Target, the cell shape determination protein CcmA from Burkholderiales: MNDQKDMSKENSIFIGEGVVFKGSIKAPNQAIISGKFDGELDARDVLIGASGVVTGKTTAQFVDVKGELNESVISRELLIVRGTGRVRGTVTYGEIEIERGGQVKGDMIQR

Starting nanobody: DVQLVESGGGLVQAGGSLRLSCAASGFTFSSYDMYWGRQAPGKGREWVSDISSDGGETYYASSVKGRFTISRDNAKNTLYLQMNNLKPEDTALYYCVKMTISNGVYTNAVWGQGTQVTVSS

Modelled complex:
């Protein structure tokens, strides 16, 4: 077993199913959301699991949505909306991929 | 041709109220979801609220929930935004948007020119 830290785990947060959080989070690496988050979320990578519901302002380089993302997202490089994903509000992205079944509703702004 | 004309903006003191209207023409208004957006000076566009075509479902941004009420009158082809307890941070150009679906994605197709709301402290 390698004793060196996996850099993908440092500066990261996981909000599990059943957790309800309101506030602001900055995670320089990853934020993985499978619970309910209300507020401001800033990370390099944001992964919203199938049971995850994020409302408020999300800012990242990469955003991957299986659950719900509401109100505002800025994904500077890539936004992926998976087949179960639902995104609503003001959606800003560099590139976007929407799998069959994924939905985006609102103002779509490519930058 | 599709037209969306916003009205009802103006200068109001903090704590006051305004009711915005969006008169729609050139399409079957009752068949489309609609939304209100706003743009403050020096900021990007912000989704404020949306309403389903039959008026049965409404959604609000966290910053306005409990203070703003979206509604529509399909007989008059008019979308409304009742804004109560206004704050200086609500100062913006408010515009209505007709949503259109393309390839399973709801996106804005036509925008109004907007009505200015200015909230003084």

The site comprised target strand residues Arg88, Thr90, Ile98 and Val104 to Met108, with loop residues Glu71 and Gly89. Binder Asp33, Arg45 and Asp50 formed salt bridges with target Lys105, Asp107 and Arg88, respectively, while Tyr106 in the binder's CDR3 loop paired its backbone with target Val104 and Gly106. Numbering is sequential along each chain and follows no antibody scheme. All structures were computed, so every effect on binding is a prediction rather than a measurement.

## Step 1

With S52D + E57S + I101G, predicted binding improved, and the variant became the incumbent, or best design so far. Binder Asp52 gained a salt bridge to target Lys105 where serine had made no stable contact, and binder Asp50 also reached that lysine. Positions 57 and 101 had no lasting contact before or after. The added charge pairing plausibly helped, but was not isolated.

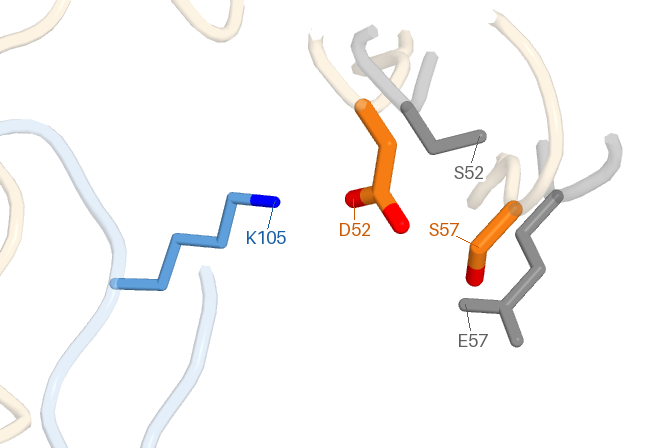
S52D + E57S near target Lys105, with old side chains gray, new ones orange and target residues blue. These views use one predicted model apiece and draw its polar contacts as dashes; the text goes by what most predictions agree on, which may be fewer bonds.

## Step 2

On a first look, D33W + Y59D + Y106Q seemed to hurt predicted binding badly. It removed the binder's Asp33 salt bridge to target Lys105 and the Tyr59 ring lying against target Arg88. No reliable pose emerged, and the three effects could not be separated.

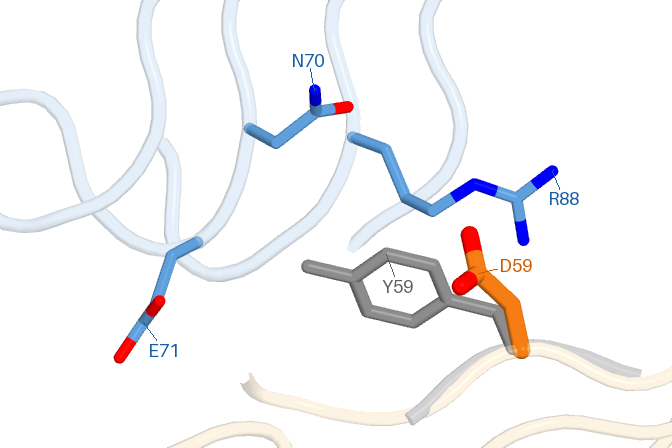
Y59D overlaid on the incumbent's pose, with target Asn70, Glu71 and Arg88.

## Step 3

Taken as a set, D33E + D50Y + N108H appeared to strongly disfavor modelled binding. It lengthened one acid facing target Lys105, removed another that bridged target Arg88 and Lys105, and altered the residue against target Asp107. The binder could not be placed with confidence, leaving the cause unresolved.

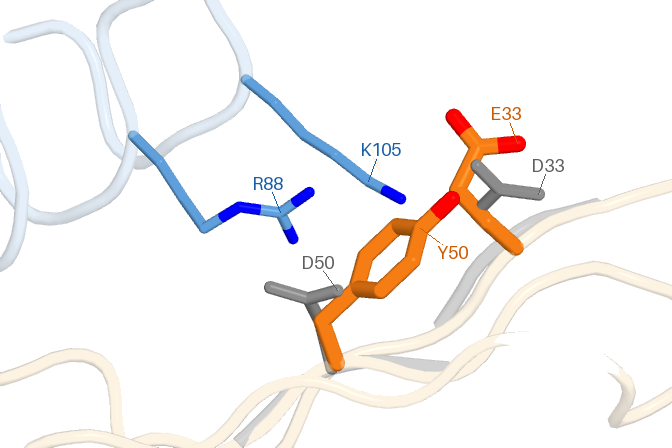
D33E + D50Y overlaid on the incumbent's pose, with target Arg88 and Lys105.

## Step 4

The predicted change in binding for Y59W + N108S was an increase, and both replacements were carried forward. Binder Trp59 lay against target Arg88 as tyrosine had, while binder Ser108 turned a packing contact with target Asp107 into a hydrogen bond. Either the broader ring or the small hydroxyl could have helped, although binder Asp50 lost its bridge to target Lys105.

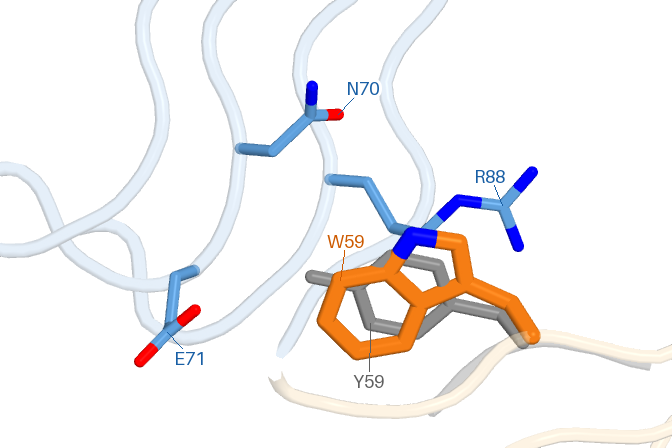
Y59W with target Asn70, Glu71 and Arg88.

## Step 5

If tested, Y106P was expected to come out far behind the incumbent. Binder Tyr106 had made backbone hydrogen bonds with target Val104 and Gly106, and the variant had no dependable pose. Proline lacks an amide hydrogen and restricts the backbone, so it probably broke this strand pairing.

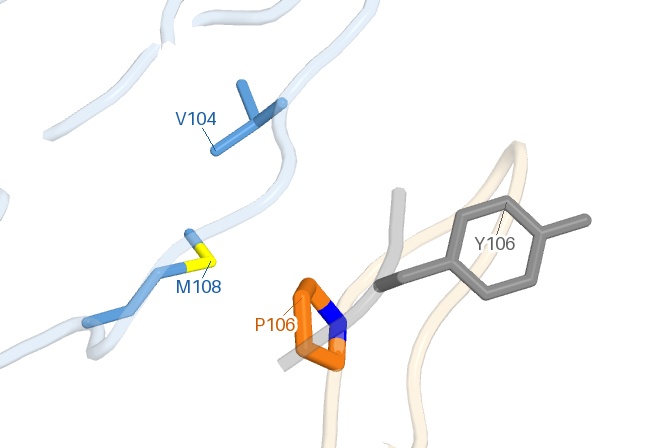
Y106P overlaid on the incumbent's pose, with target Val104 and Met108.

## Step 6

The computed outcome of D50L for target engagement was an improvement, giving a new incumbent. Binder Leu50 packed against target Arg88 in place of the salt bridge. Binder Trp47 exchanged contacts with target Lys105 and Gly106 for Glu71 and Arg88, and binder Tyr35 gained a hydrogen bond to target Asp107. Arginine offers a hydrocarbon stem as well as a charge, and covering it may have avoided the cost of stripping water from an acid.

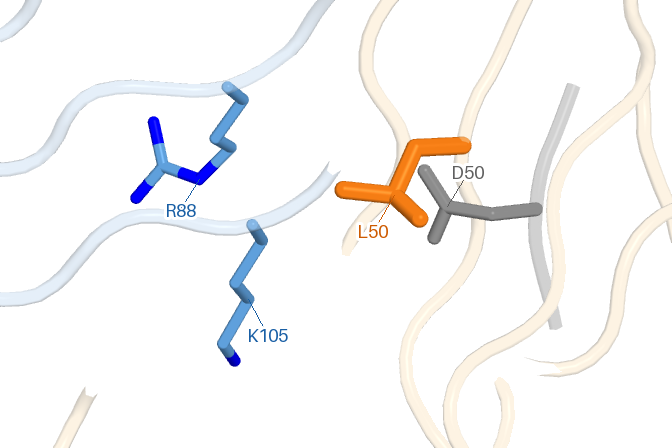
D50L with target Arg88 and Lys105.

## Step 7

With L50W + G104V + Y106D, predicted binding weakened sharply. The replacements added bulk against target Arg88 and changed binder Gly104 and Tyr106, both backbone partners of target Val104. Crowding or disturbed pairing was plausible, but there was no trustworthy pose to distinguish them.

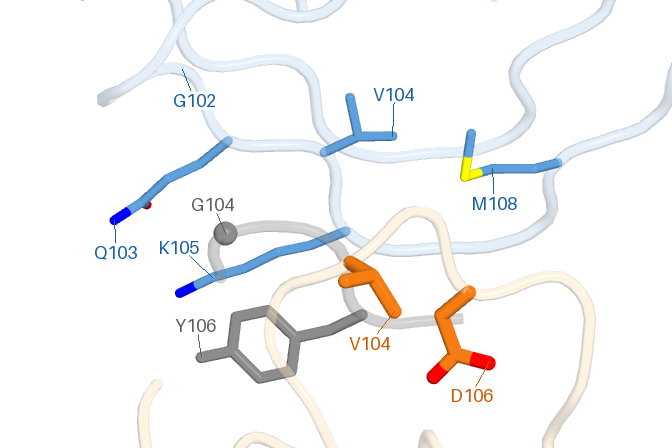
G104V + Y106D overlaid on the incumbent's pose, with target Gly102 to Lys105 and Met108.

## Step 8

At first pass, D33G + G104N seemed very harmful to modelled binding. The binder lost an acid paired with target Lys105 and acquired a side chain where glycine had bonded to the backbone of target Val104. Either change might explain why no convincing complex emerged.

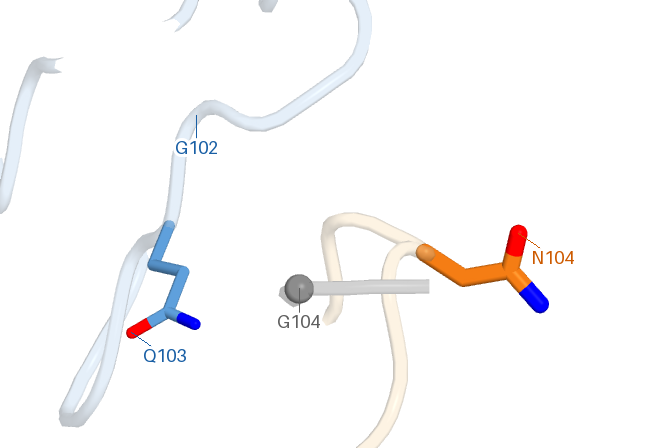
G104N overlaid on the incumbent's pose, with target Gly102 and Gln103.

## Step 9

Taken together, N103F + T107R appeared to disfavor predicted binding greatly. Binder Asn103 had only grazed target Gly102, while binder Thr107 had rested against target Met108. Neither larger side chain kept a stable contact. The binder also lost Trp47 packing on target Arg88 and a salt bridge from its Lys65 to target Asp38.

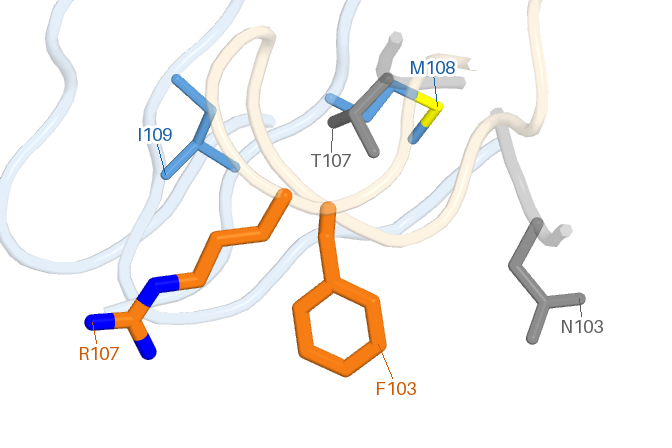
N103F + T107R with target Met108 and Ile109, the incumbent overlaid on the new pose.

## Step 10

The computed change in binding for Y106S + S108N was a large decrease. Binder Ser106 kept the backbone pairing and the contact with target Lys105. Binder Asn108 still hydrogen-bonded to target Asp107 but lacked serine's backbone bond to target Gly106, and binder Tyr35 lost its bond to Asp107. These modest differences did not fully explain so large a drop.

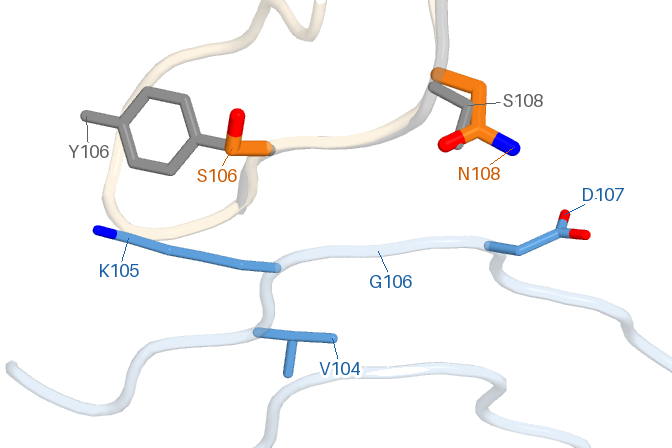
Y106S + S108N with target Val104 to Asp107.

## Step 11

In a test, W59E was expected to fall far behind the incumbent. Binder Trp59 had covered target Arg88, and although glutamate could in principle pair with arginine, no reliable pose resulted. This suggested that aromatic surface mattered more here than opposite charge, and nearby target Glu68 may also have repelled the acid.

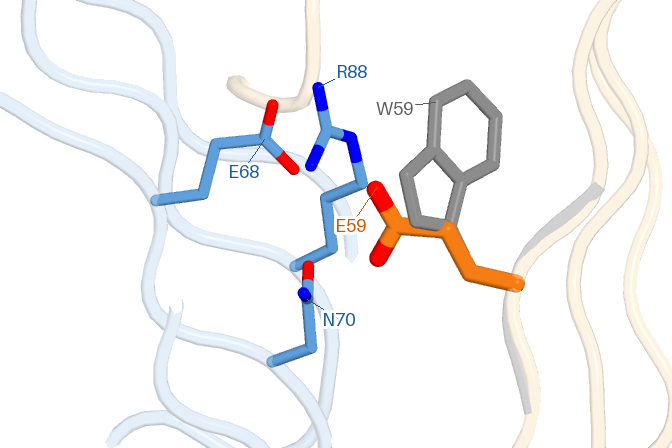
W59E overlaid on the incumbent's pose, with target Glu68, Asn70 and Arg88.

## Step 12

The predicted outcome of D33S for target engagement was a severe loss. Neutral serine could not reproduce the salt bridge from binder Asp33 to target Lys105, and the binder's placement became uncertain. Keeping binder Asp52 was apparently not enough to compensate.

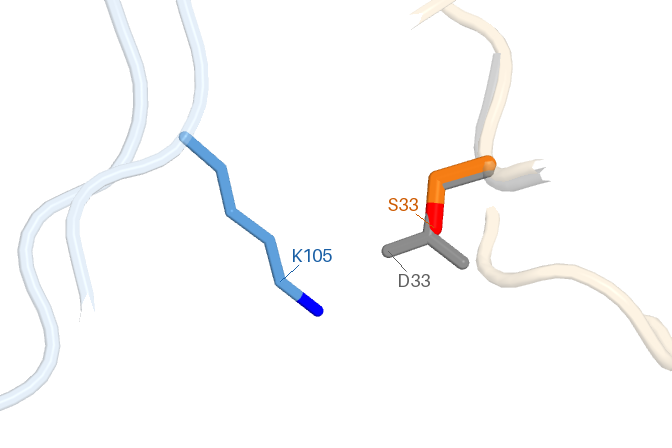
D33S overlaid on the incumbent's pose, with target Lys105.

## Step 13

With G104A, modelled binding weakened greatly. Binder Ala104 retained the backbone bond to target Val104, but the pose shifted, separating binder Arg45, Trp47 and Thr107 from target Asp107, Arg88 and Met108, respectively. Even a methyl group may have been too large here, or the loop may have needed glycine's backbone freedom.

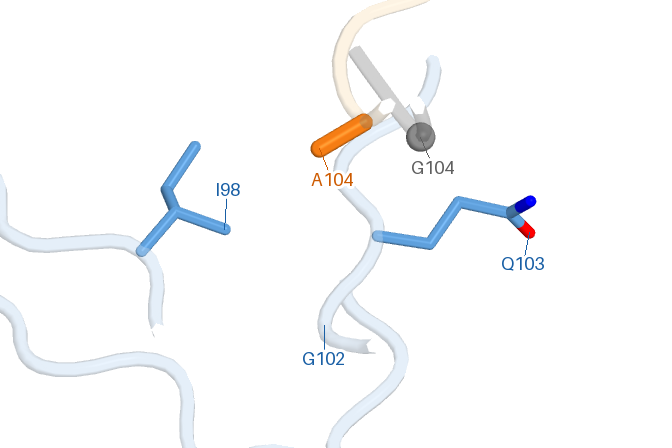
G104A with target Ile98, Gly102 and Gln103.

## Step 14

On first inspection, L50I + S108D seemed to damage predicted binding heavily. Isoleucine changed the branching of the side chain facing target Arg88, while aspartate put a negative charge where serine had bonded to target Asp107. Repulsion was a reasonable inference, but no credible pose was obtained and neither replacement was tried alone.

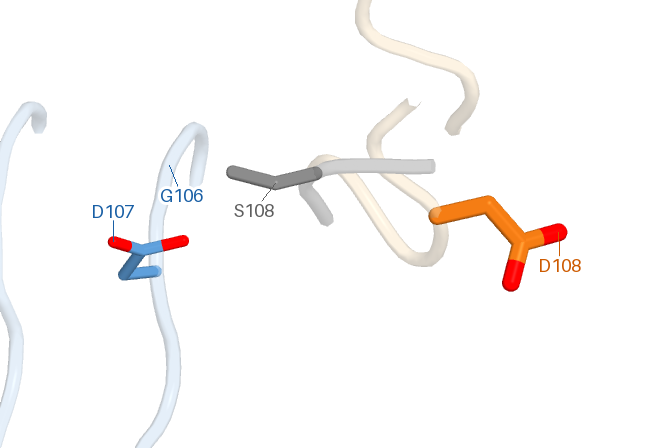
S108D overlaid on the incumbent's pose, with target Gly106 and Asp107.

## Step 15

As a group, D33Y + Y35H + S108T appeared highly unfavorable to computed binding. The binder adopted a different pose. Its Tyr33 touched target Phe14 and hydrogen-bonded to Ser34 instead of bridging to Lys105. Binder positions 35 and 108 both lost their bonds to target Asp107: His35 merely brushed target Gln30 and Ile32, and Thr108 had no lasting contact.

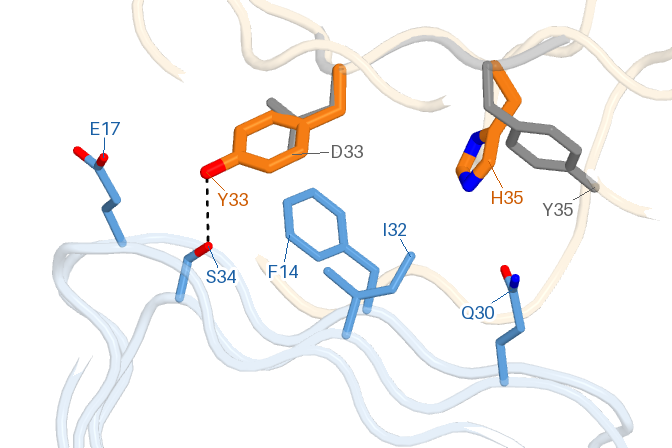
D33Y + Y35H with target Phe14, Gln30, Ile32 and Ser34, the incumbent overlaid on the new pose.

## Step 16

The predicted change in binding for W59Y + Y106W was a steep decrease. Both binder positions, previously against target Arg88 and Lys105 respectively, stayed aromatic, yet no dependable pose emerged. Earlier incumbents had accommodated Tyr59, which cast suspicion on the bulkier Trp106 without isolating it.

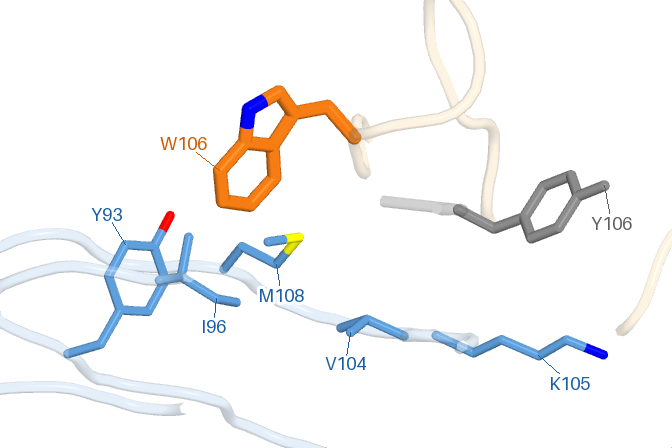
Y106W overlaid on the incumbent's pose, with target Tyr93, Ile96, Val104, Lys105 and Met108.

## Step 17

If tested, S108T was expected to trail the incumbent by a wide margin. Binder Thr108 lost serine's bonds to target Gly106 and Asp107. The pose moved, and binder Tyr35 and Arg45 also lost their bonds to that aspartate. Since threonine retains a hydroxyl, its extra methyl probably did not fit.

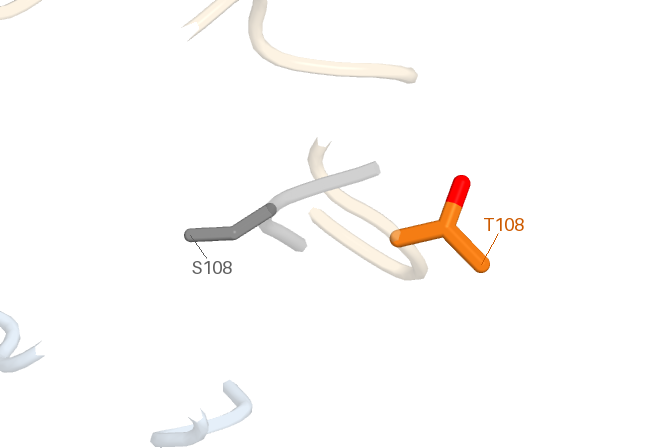
S108T, with the incumbent overlaid on the new pose.

## Final design and target preferences

The best design was the incumbent from step 6, carrying D50L + S52D + E57S + Y59W + I101G + N108S. It had a confidently modelled interface and was predicted to bind far better than the start.

Final sequence: DVQLVESGGGLVQAGGSLRLSCAASGFTFSSYDMYWGRQAPGKGREWVSLIDSDGGSTWYASSVKGRFTISRDNAKNTLYLQMNNLKPEDTALYYCVKMTGSNGVYTSAVWGQGTQVTVSS

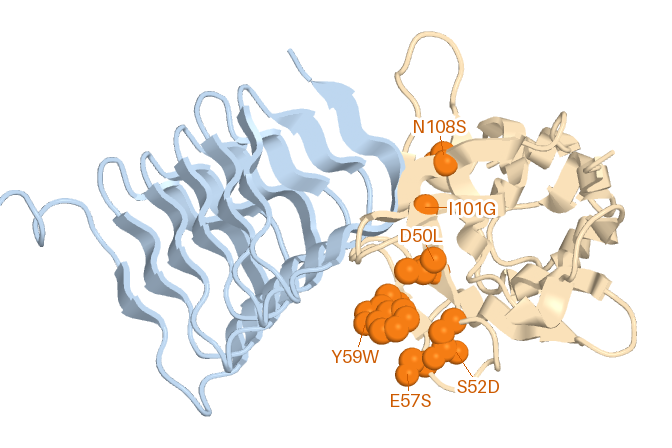
The whole final complex, with the target pale blue, the binder pale orange and side chains that differ from the start as orange spheres.

The predictions favored a CDR3 that paired its backbone with target Val104 and Gly106 through binder Gly104, Tyr106 and Ser108, while binder Val105 and Thr107 covered target Met108. Target Lys105 was best served by aspartate at binder position 33, possibly aided by another at 52. Target Asp107 took hydrogen bonds from binder Tyr35 and Ser108 and a salt bridge from binder Arg45. Around target Arg88, the predictions preferred nonpolar and aromatic packing from binder Trp47, Leu50 and Trp59. Binder framework residues Ser62 and Lys65 added polar contacts to target Asp38, though they were never varied.

The clearest changes to avoid in the binder, each predicted to be costly on its own, were loss of the charge at 33, an acid in place of the ring at 59, proline at 106, and even one added methyl at 104 or 108. Aromatics at 50, larger residues at 103 and 107, and other substitutes for Tyr106 were also disfavored, but were seen only in combination with other replacements.